Minibinder substitutions against a Gcp-like domain-containing protein

The binder covered a largely helical surface of a Gcp-like domain-containing protein from the Patescibacteria group, where leucines and aromatic side chains formed a hydrophobic patch bordered by arginines.

Target sequence: MWLFLDTHASRLSRFAWMEKGKEPKIIELEGRSNVLLPKLAKDRKNFQLLEGVCVVSGPGSFSAVRTGVLYANLLSRLKKVPLIGMMVEDAVDLSRLAKELTDGRRTTEASKYVAPIYDAEPNITLPKNP

Starting minibinder, 91 residues: NEEEELEEELVDIAVDALLQVQGPDEHASEDEEKVVEALRRKLKKAKSREDILFVLMEFYVEVMKRVGHMSKEDLKELIRRGLKILREYLQ

A model of the two together, with the target as the first chain:
Amino acid sequence: MWLFLDTHASRLSRFAWMEKGKEPKIIELEGRSNVLLPKLAKDRKNFQLLEGVCVVSGPGSFSAVRTGVLYANLLSRLKKVPLIGMMVEDAVDLSRLAKELTDGRRTTEASKYVAPIYDAEPNITLPKNP
Amino acid sequence: NEEEELEEELVDIAVDALLQVQGPDEHASEDEEKVVEALRRKLKKAKSREDILFVLMEFYVEVMKRVGHMSKEDLKELIRRGLKILREYLQ
Repeated sequence: MWLFLDTHASRLSRFAWMEKGKEPKIIELEGRSNVLLPKLAKDRKNFQLLEGVCVVSGPGSFSAVRTGVLYANLLSRLKKVPLIGMMVEDAVDLSRLAKELTDGRRTTEASKYVAPIYDAEPNITLPKNP
Repeated sequence: NEEEELEEELVDIAVDALLQVQGPDEHASEDEEKVVEALRRKLKKAKSREDILFVLMEFYVEVMKRVGHMSKEDLKELIRRGLKILREYLQ
């Protein structure tokens, strides 16, 4: 079973448990990305079956994207499972991603660490005329 | 001893992972003693290995908020304190 994490968007977190032969169900959570961990804790039995973690590394808001990336890095180290990071644009077709992950076709992409990617220059137009 | 050396290796690995999650400063709302106290309290309530996993994840989130506000050595010491508390509850 793979866990997909995405906290790149401010005030929207999502995750999915990805199982071989099943369509992934996306769970969306409104609010700060810190609401994600209590919700995952309700699925704590699934962590006994964890085979890998996939996380959206960005680009995204600073405080939000780093939460999901931190959880993914910690889970991978504590559970000793593969970790795969990807850009937002690569996490569009989650049904295809789930199939590729659960079939073991992407484990060569695993890394020891995933870095967060933040939105660039949030205030480049400000101030325009000081 | 050998167990103590393994524990220090795990601390170094955890700190390196946290430092690689880098980002701009974040306001840390609680002092270090409150972080350690919360860890101890939550471990007392833990009933399963998965409960312990999530308590540790919450602890590491609080440590992450202090990256850029504490030295690497002070971060290591905070993590060592947390792992010591965990070890006491696993005995």

The structures were computed rather than measured, so every effect on binding is a prediction.

At the outset, binder helix 3 supplied most of the interface. Its F54 lay against target L37, L40, A41, R44 and F47, its L53, M57, Y60 and M64 covered the target helix running through L70 to L78, and its D51 formed a salt bridge with target R44. From helix 1, V21 reached target R66. Each step altered the best binder so far, called the parent.

Step 1. The substitutions were Q to H at position 20 and V to I at position 61. Q20, in helix 1, had no consistent partner, and V61, in helix 3, grazed target Y71. The pair was predicted to be neutral, and the parent was kept. H20 met target Y113, as did binder D16, while I61 lay against target L37 and Y71. These added contacts brought no evident advantage.

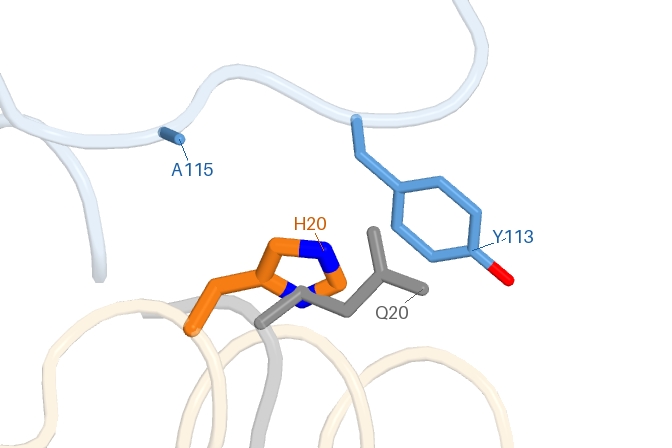
Q to H at position 20 beside target Y113 and A115, with the old side chain in gray, the new one in orange and target residues in blue. In every panel, a dashed line is a polar contact in that particular model; only those that persist from model to model count as bonds in the text.

Step 2. F to S at position 54 was combined with M to Q at position 57. F54 had occupied the patch between target L37 and F47, and M57 had touched target L37 and Y71. The variant underperformed in silico and was dropped. It could not be placed reliably on the target, probably because polar side chains made poor partners for this hydrophobic surface.

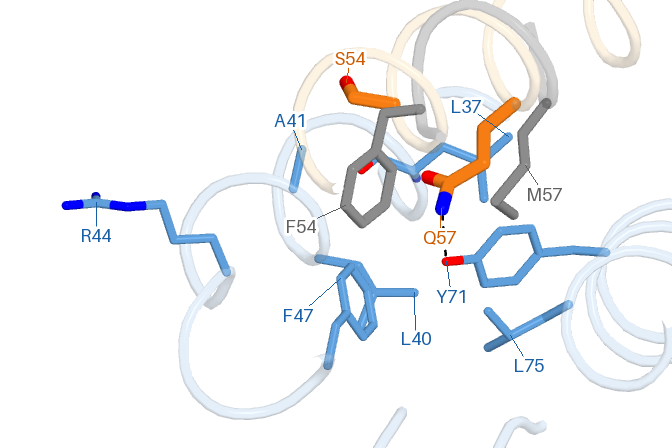
F to S at position 54 and M to Q at position 57, with target residues including L37, F47 and Y71.

Step 3. A to D at position 17 changed a helix 1 residue that had no persistent target contact. Predicted affinity stayed about level, so the parent remained. In a shifted pose, D17 hydrogen-bonded to target Y113 and binder E9 reached target R77. Helix 1 was apparently held loosely enough to accommodate a new charge.

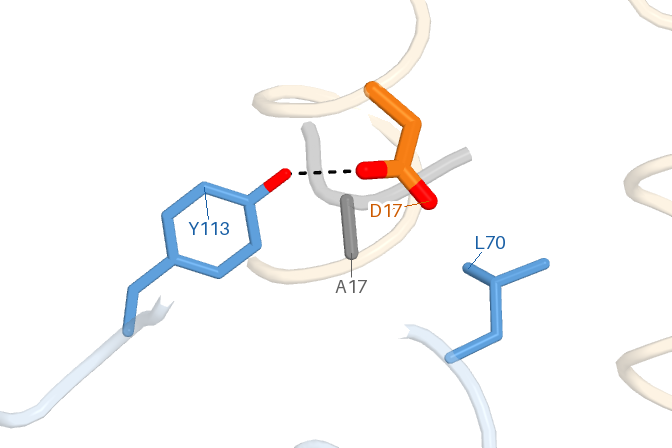
A to D at position 17 near target L70 and Y113, with the old binder superposed on the new pose.

Step 4. Q to A at position 20 came with V to K at position 61. Q20 had lacked a steady partner, and V61 had only brushed target Y71. Predicted affinity rose sharply, and this variant became the parent. The binder shifted, with K61 lying along target T67 and Y71, and A20 skimming target N73, V114, A115 and P116. Binder D16, A17 and L18 now met target Y113, L74 and L70, respectively. The small alanine may have let helix 1 approach while the long lysine reached across the tyrosine ring, but neither substitution was tested alone.

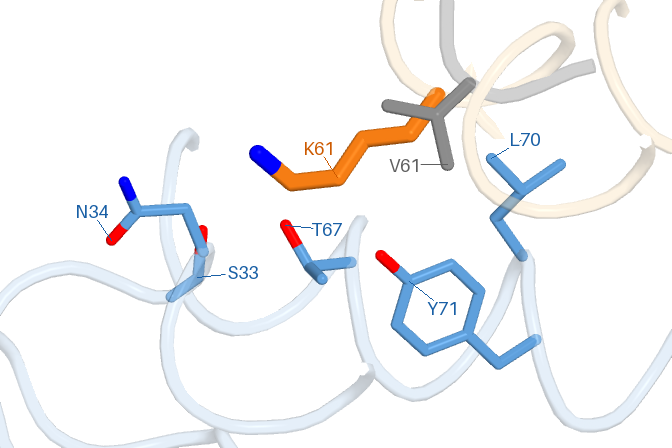
V to K at position 61, with target S33, N34, T67, L70 and Y71.

Step 5. A to F at position 17 replaced a methyl group that now rested on target L74. The calculation strongly disfavored the change, and it was discarded. No dependable binding arrangement emerged. Position 17 had accepted aspartate before helix 1 settled against the target, but now probably lacked room for a ring.

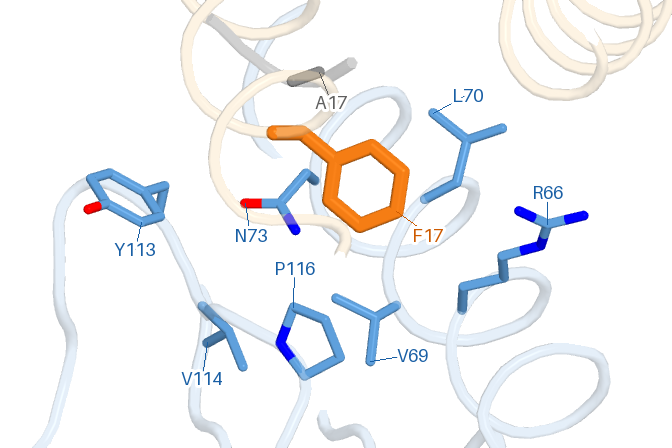
A to F at position 17 among target residues including L70, N73 and Y113.

Step 6. The substitutions were D to E at position 16 and V to T at position 21. D16 had touched target Y113, while V21 had sat among target R66, V69, L70 and P116. Together they were expected to reduce affinity greatly, and the parent was retained. The binder's placement became uncertain. A hydroxyl in the mostly nonpolar surroundings of V21 was a plausible cause, although this step could not separate the two changes.

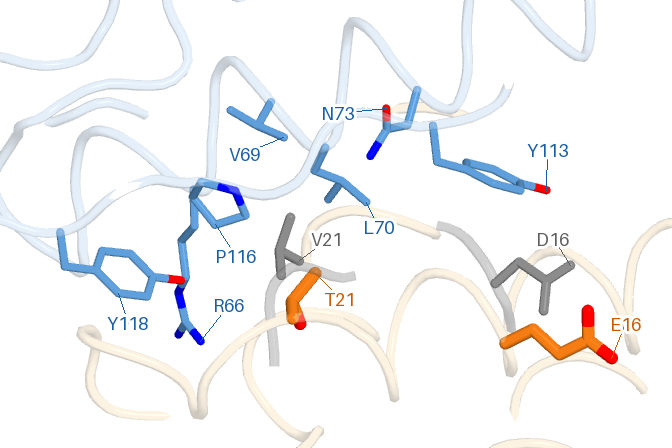
D to E at position 16 and V to T at position 21, overlaid on the parent's pose near target V69, L70, Y113 and P116.

Step 7. A to L at position 17 was paired with A to L at position 20. A17 had contacted target L74, and A20 had lightly touched target N73 and the loop from V114 to P116. Predicted affinity fell steeply, so both alanines stayed. The model gave no trustworthy pose, suggesting that one or both leucines crowded the closely fitted face of helix 1.

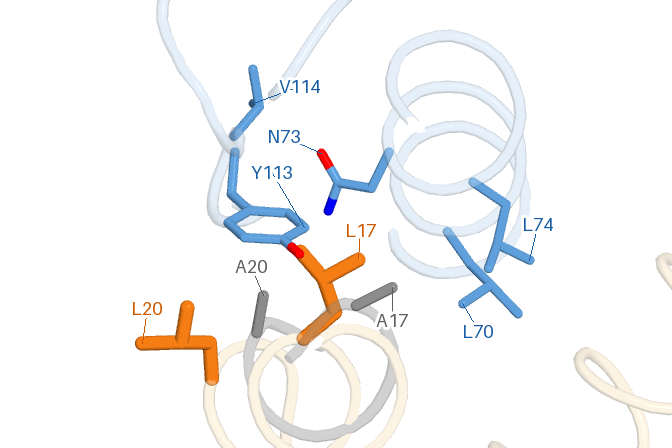
A to L at positions 17 and 20, overlaid on the parent's pose with target L70, N73, L74, Y113 and V114.

Step 8. Y to A at position 60 accompanied K to G at position 65. Y60 had leaned on target L74, and K65 had grazed target R66. The pair was predicted to be strongly deleterious and was not kept. A60 only just reached target L70 and L74, while G65 stayed in marginal contact with target R66. Removing the ring probably left the leucines less covered, and glycine may also have destabilized helix 3.

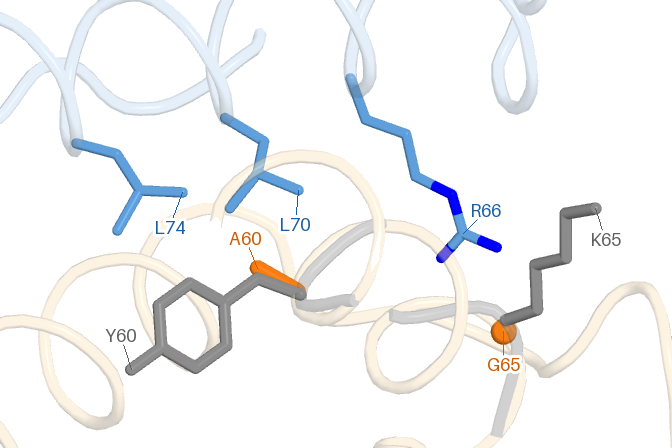
Y to A at position 60 and K to G at position 65, with target R66, L70 and L74.

Step 9. The substitutions were I to M at position 13 and F to Y at position 54. I13 had rested against target R77, and F54 against target L37, L40, A41, R44 and F47. In silico, the variant underperformed by a wide margin and was set aside. Its contacts could not be assigned reliably. The tyrosine hydroxyl may have fitted the hydrophobic patch poorly, though the methionine could equally have been responsible.

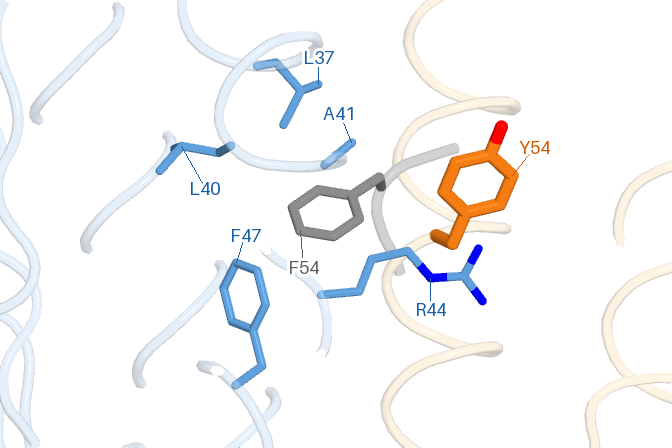
F to Y at position 54, with target L37, L40, A41, R44 and F47.

Step 10. D to E at position 16 was combined with Y to A at position 60. The old residues had touched target Y113 and L74, respectively. The calculation disfavored this pair, leaving the parent in place. E16 formed a salt bridge with target R77, and A60 contacted target L70. As in step 8, loss of the aromatic ring was a likely cost, which the new charge pair apparently did not repay.

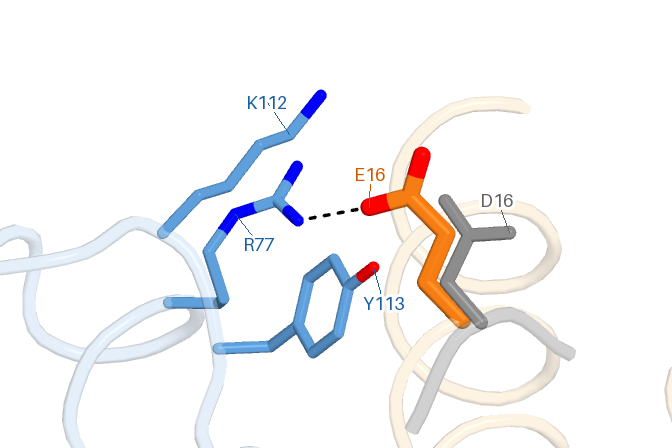
D to E at position 16, with target R77, K112 and Y113.

Step 11. I to M at position 13 came with E to D at position 26. I13 had contacted target R77, and E26, in a binder loop, had formed a salt bridge with target R66. Predicted affinity fell far below that of the parent, which was retained. The pose moved, placing M13 against target L70, N73 and Y113 and leaving D26 without a stable partner. Binder E50, L53 and L56 gained contacts with target Q48, F47 and L78, but binder A17 lost target L74, and binder K61 lost target T67 and Y71. Aspartate may have been too short for the bridge, or methionine may have drawn helix 1 out of position.

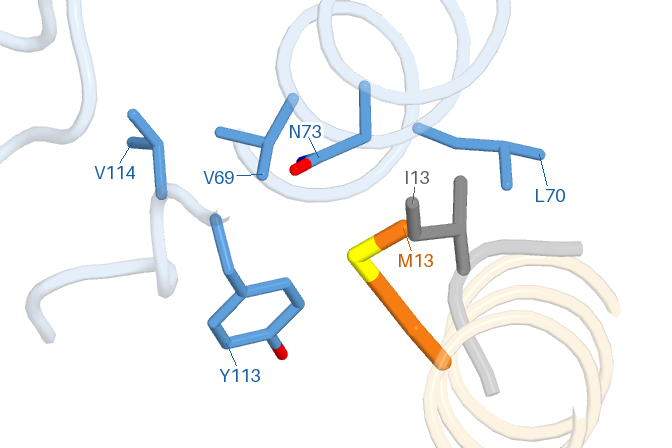
I to M at position 13 near target L70, N73 and Y113, with the old binder superposed on the new pose.

Step 12. I to Q at position 13 and Y to V at position 60 replaced residues that had lain against target R77 and L74, respectively. A large reduction in affinity was expected, and neither was adopted. No pose was well supported. Both changes plausibly removed useful nonpolar surface, but their shares were unknown.

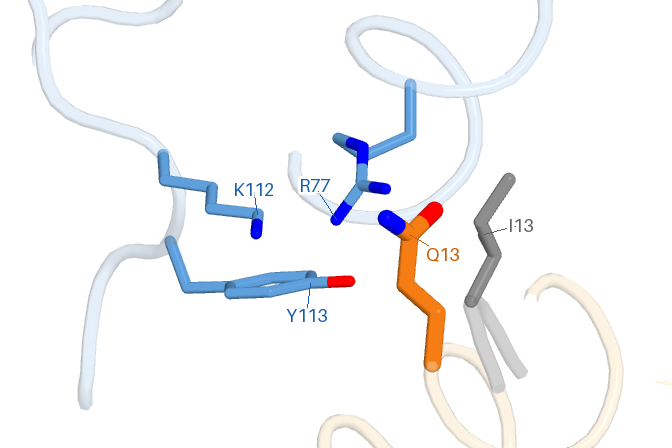
I to Q at position 13, overlaid on the parent's pose with target R77, K112 and Y113.

Step 13. L to F at position 18 was paired with L to Y at position 53. L18 had pressed against target L70, while L53 had skimmed target L75, L78 and K79. The variant was heavily disfavored by the calculation and was dropped. Its binding mode was unresolved, perhaps because a rigid aromatic ring did not fit in place of one or both leucines.

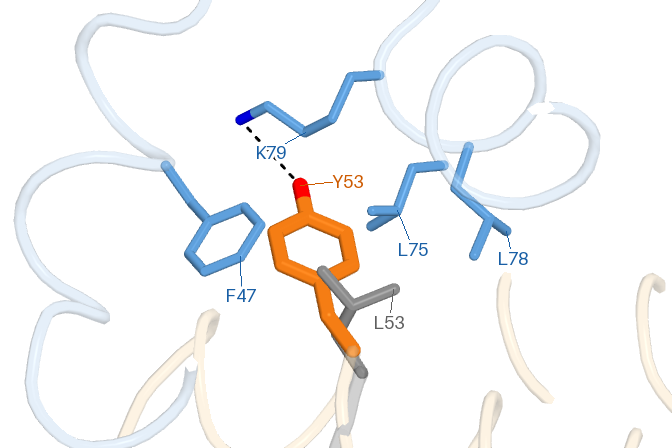
L to Y at position 53, with target F47, L75, L78 and K79.

Step 14. V to T at position 21 was made alone, at the residue nestled among target R66, V69, L70 and P116. It was predicted to be highly deleterious, and valine stayed. The binder again had no reliable placement, so this substitution was enough to account for step 6. Threonine resembles valine in shape but swaps a methyl for a hydroxyl, which pointed to a cost of burying a polar group here.

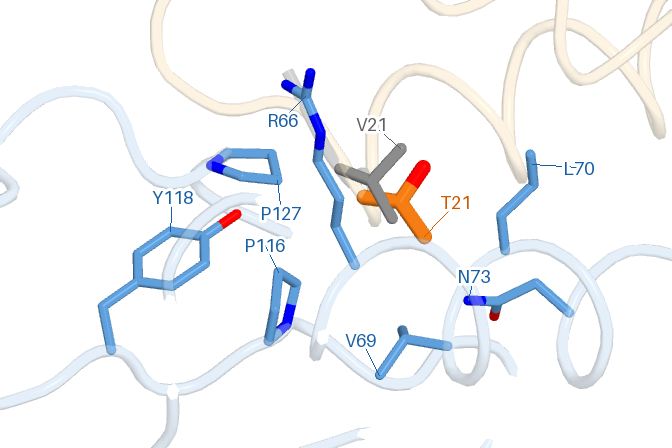
V to T at position 21 among target residues including R66, V69, L70 and P116.

Step 15. The substitutions were E to D at position 50 and L to I at position 86. E50 had touched target R44, whereas L86, in helix 4, had no regular target contact. The variant outperformed the parent in silico and replaced it. D50 still touched target R44, I86 remained without a partner, and binder K61 gained a hydrogen bond to target S33. Contacts at the substituted positions did not explain the gain, which may have reflected a subtle adjustment of the helices.

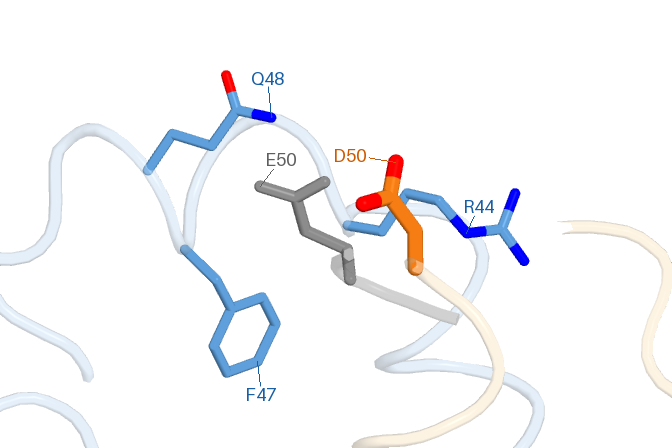
E to D at position 50, with target R44, F47 and Q48.

Step 16. M to L at position 57 changed the helix 3 residue that had contacted target L37, Y71 and L75. This substitution was expected to enhance affinity and was carried forward. L57 kept those partners and added target L74. Branched, less flexible leucine probably fitted the hydrophobic site more snugly, consistent with the poorer result for the glutamine-containing pair in step 2.

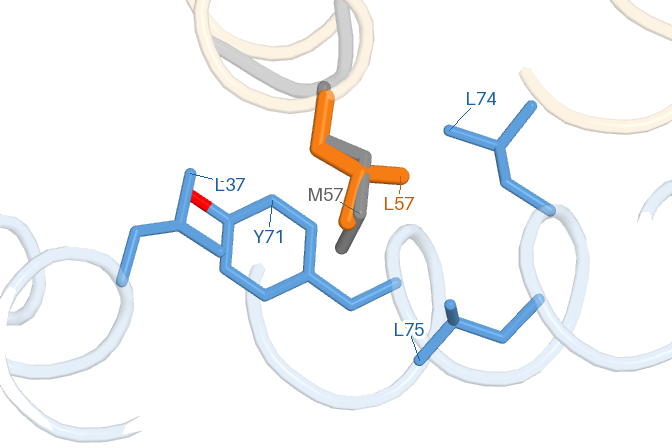
M to L at position 57, with target L37, Y71, L74 and L75.

Step 17. D to E at position 12 accompanied A to L at position 14. D12 had no lasting target contact, and A14 had just brushed target L74. Predicted affinity fell sharply, and the parent was kept. No credible pose was found. Leucine may have been too bulky beside target L74, although an effect of the glutamate could not be excluded.

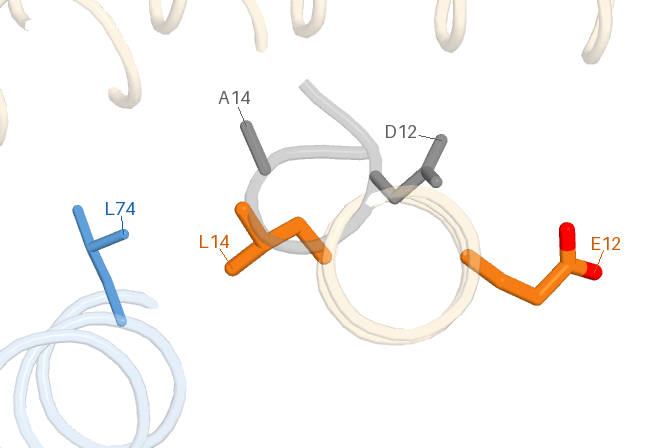
D to E at position 12 and A to L at position 14, with target L74.

The best design was the variant from step 16, which far outperformed the start in silico and had a confidently modeled interface. It carried Q to A at position 20, E to D at position 50, M to L at position 57, V to K at position 61 and L to I at position 86.

Final sequence: NEEEELEEELVDIAVDALLAVQGPDEHASEDEEKVVEALRRKLKKAKSRDDILFVLLEFYKEVMKRVGHMSKEDLKELIRRGLKIIREYLQ

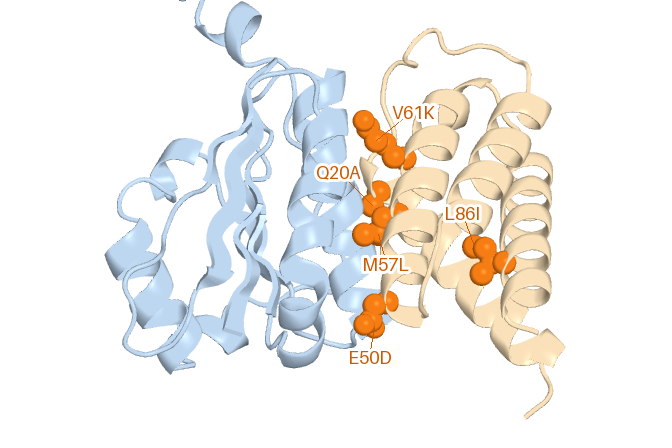
The whole final complex, with the target in pale blue, the binder in pale orange and side chains that differ from the start as orange spheres.

The predictions favored a binder that laid both helices 1 and 3 against the target. On helix 3, this meant hydrophobic L53, F54, L57 and Y60 over the patch around target L37, F47, Y71, L74 and L75, with M64 on target L70. Charged residues lined the edges: binder D50 and D51 at target R44, binder E26 at target R66, and binder K61 reaching across target Y71 to S33. On helix 1, the favored face combined small alanines at positions 14, 17 and 20 with aliphatic I13, L18 and V21.

The clearest things to avoid, from single substitutions, were a bulky ring at binder position 17 and a polar group at 21. Paired substitutions argued less directly against enlarging binder residues 14, 18, 20 or 53, adding polarity at 54 or 57, replacing I13, shortening E26 or removing the ring of Y60.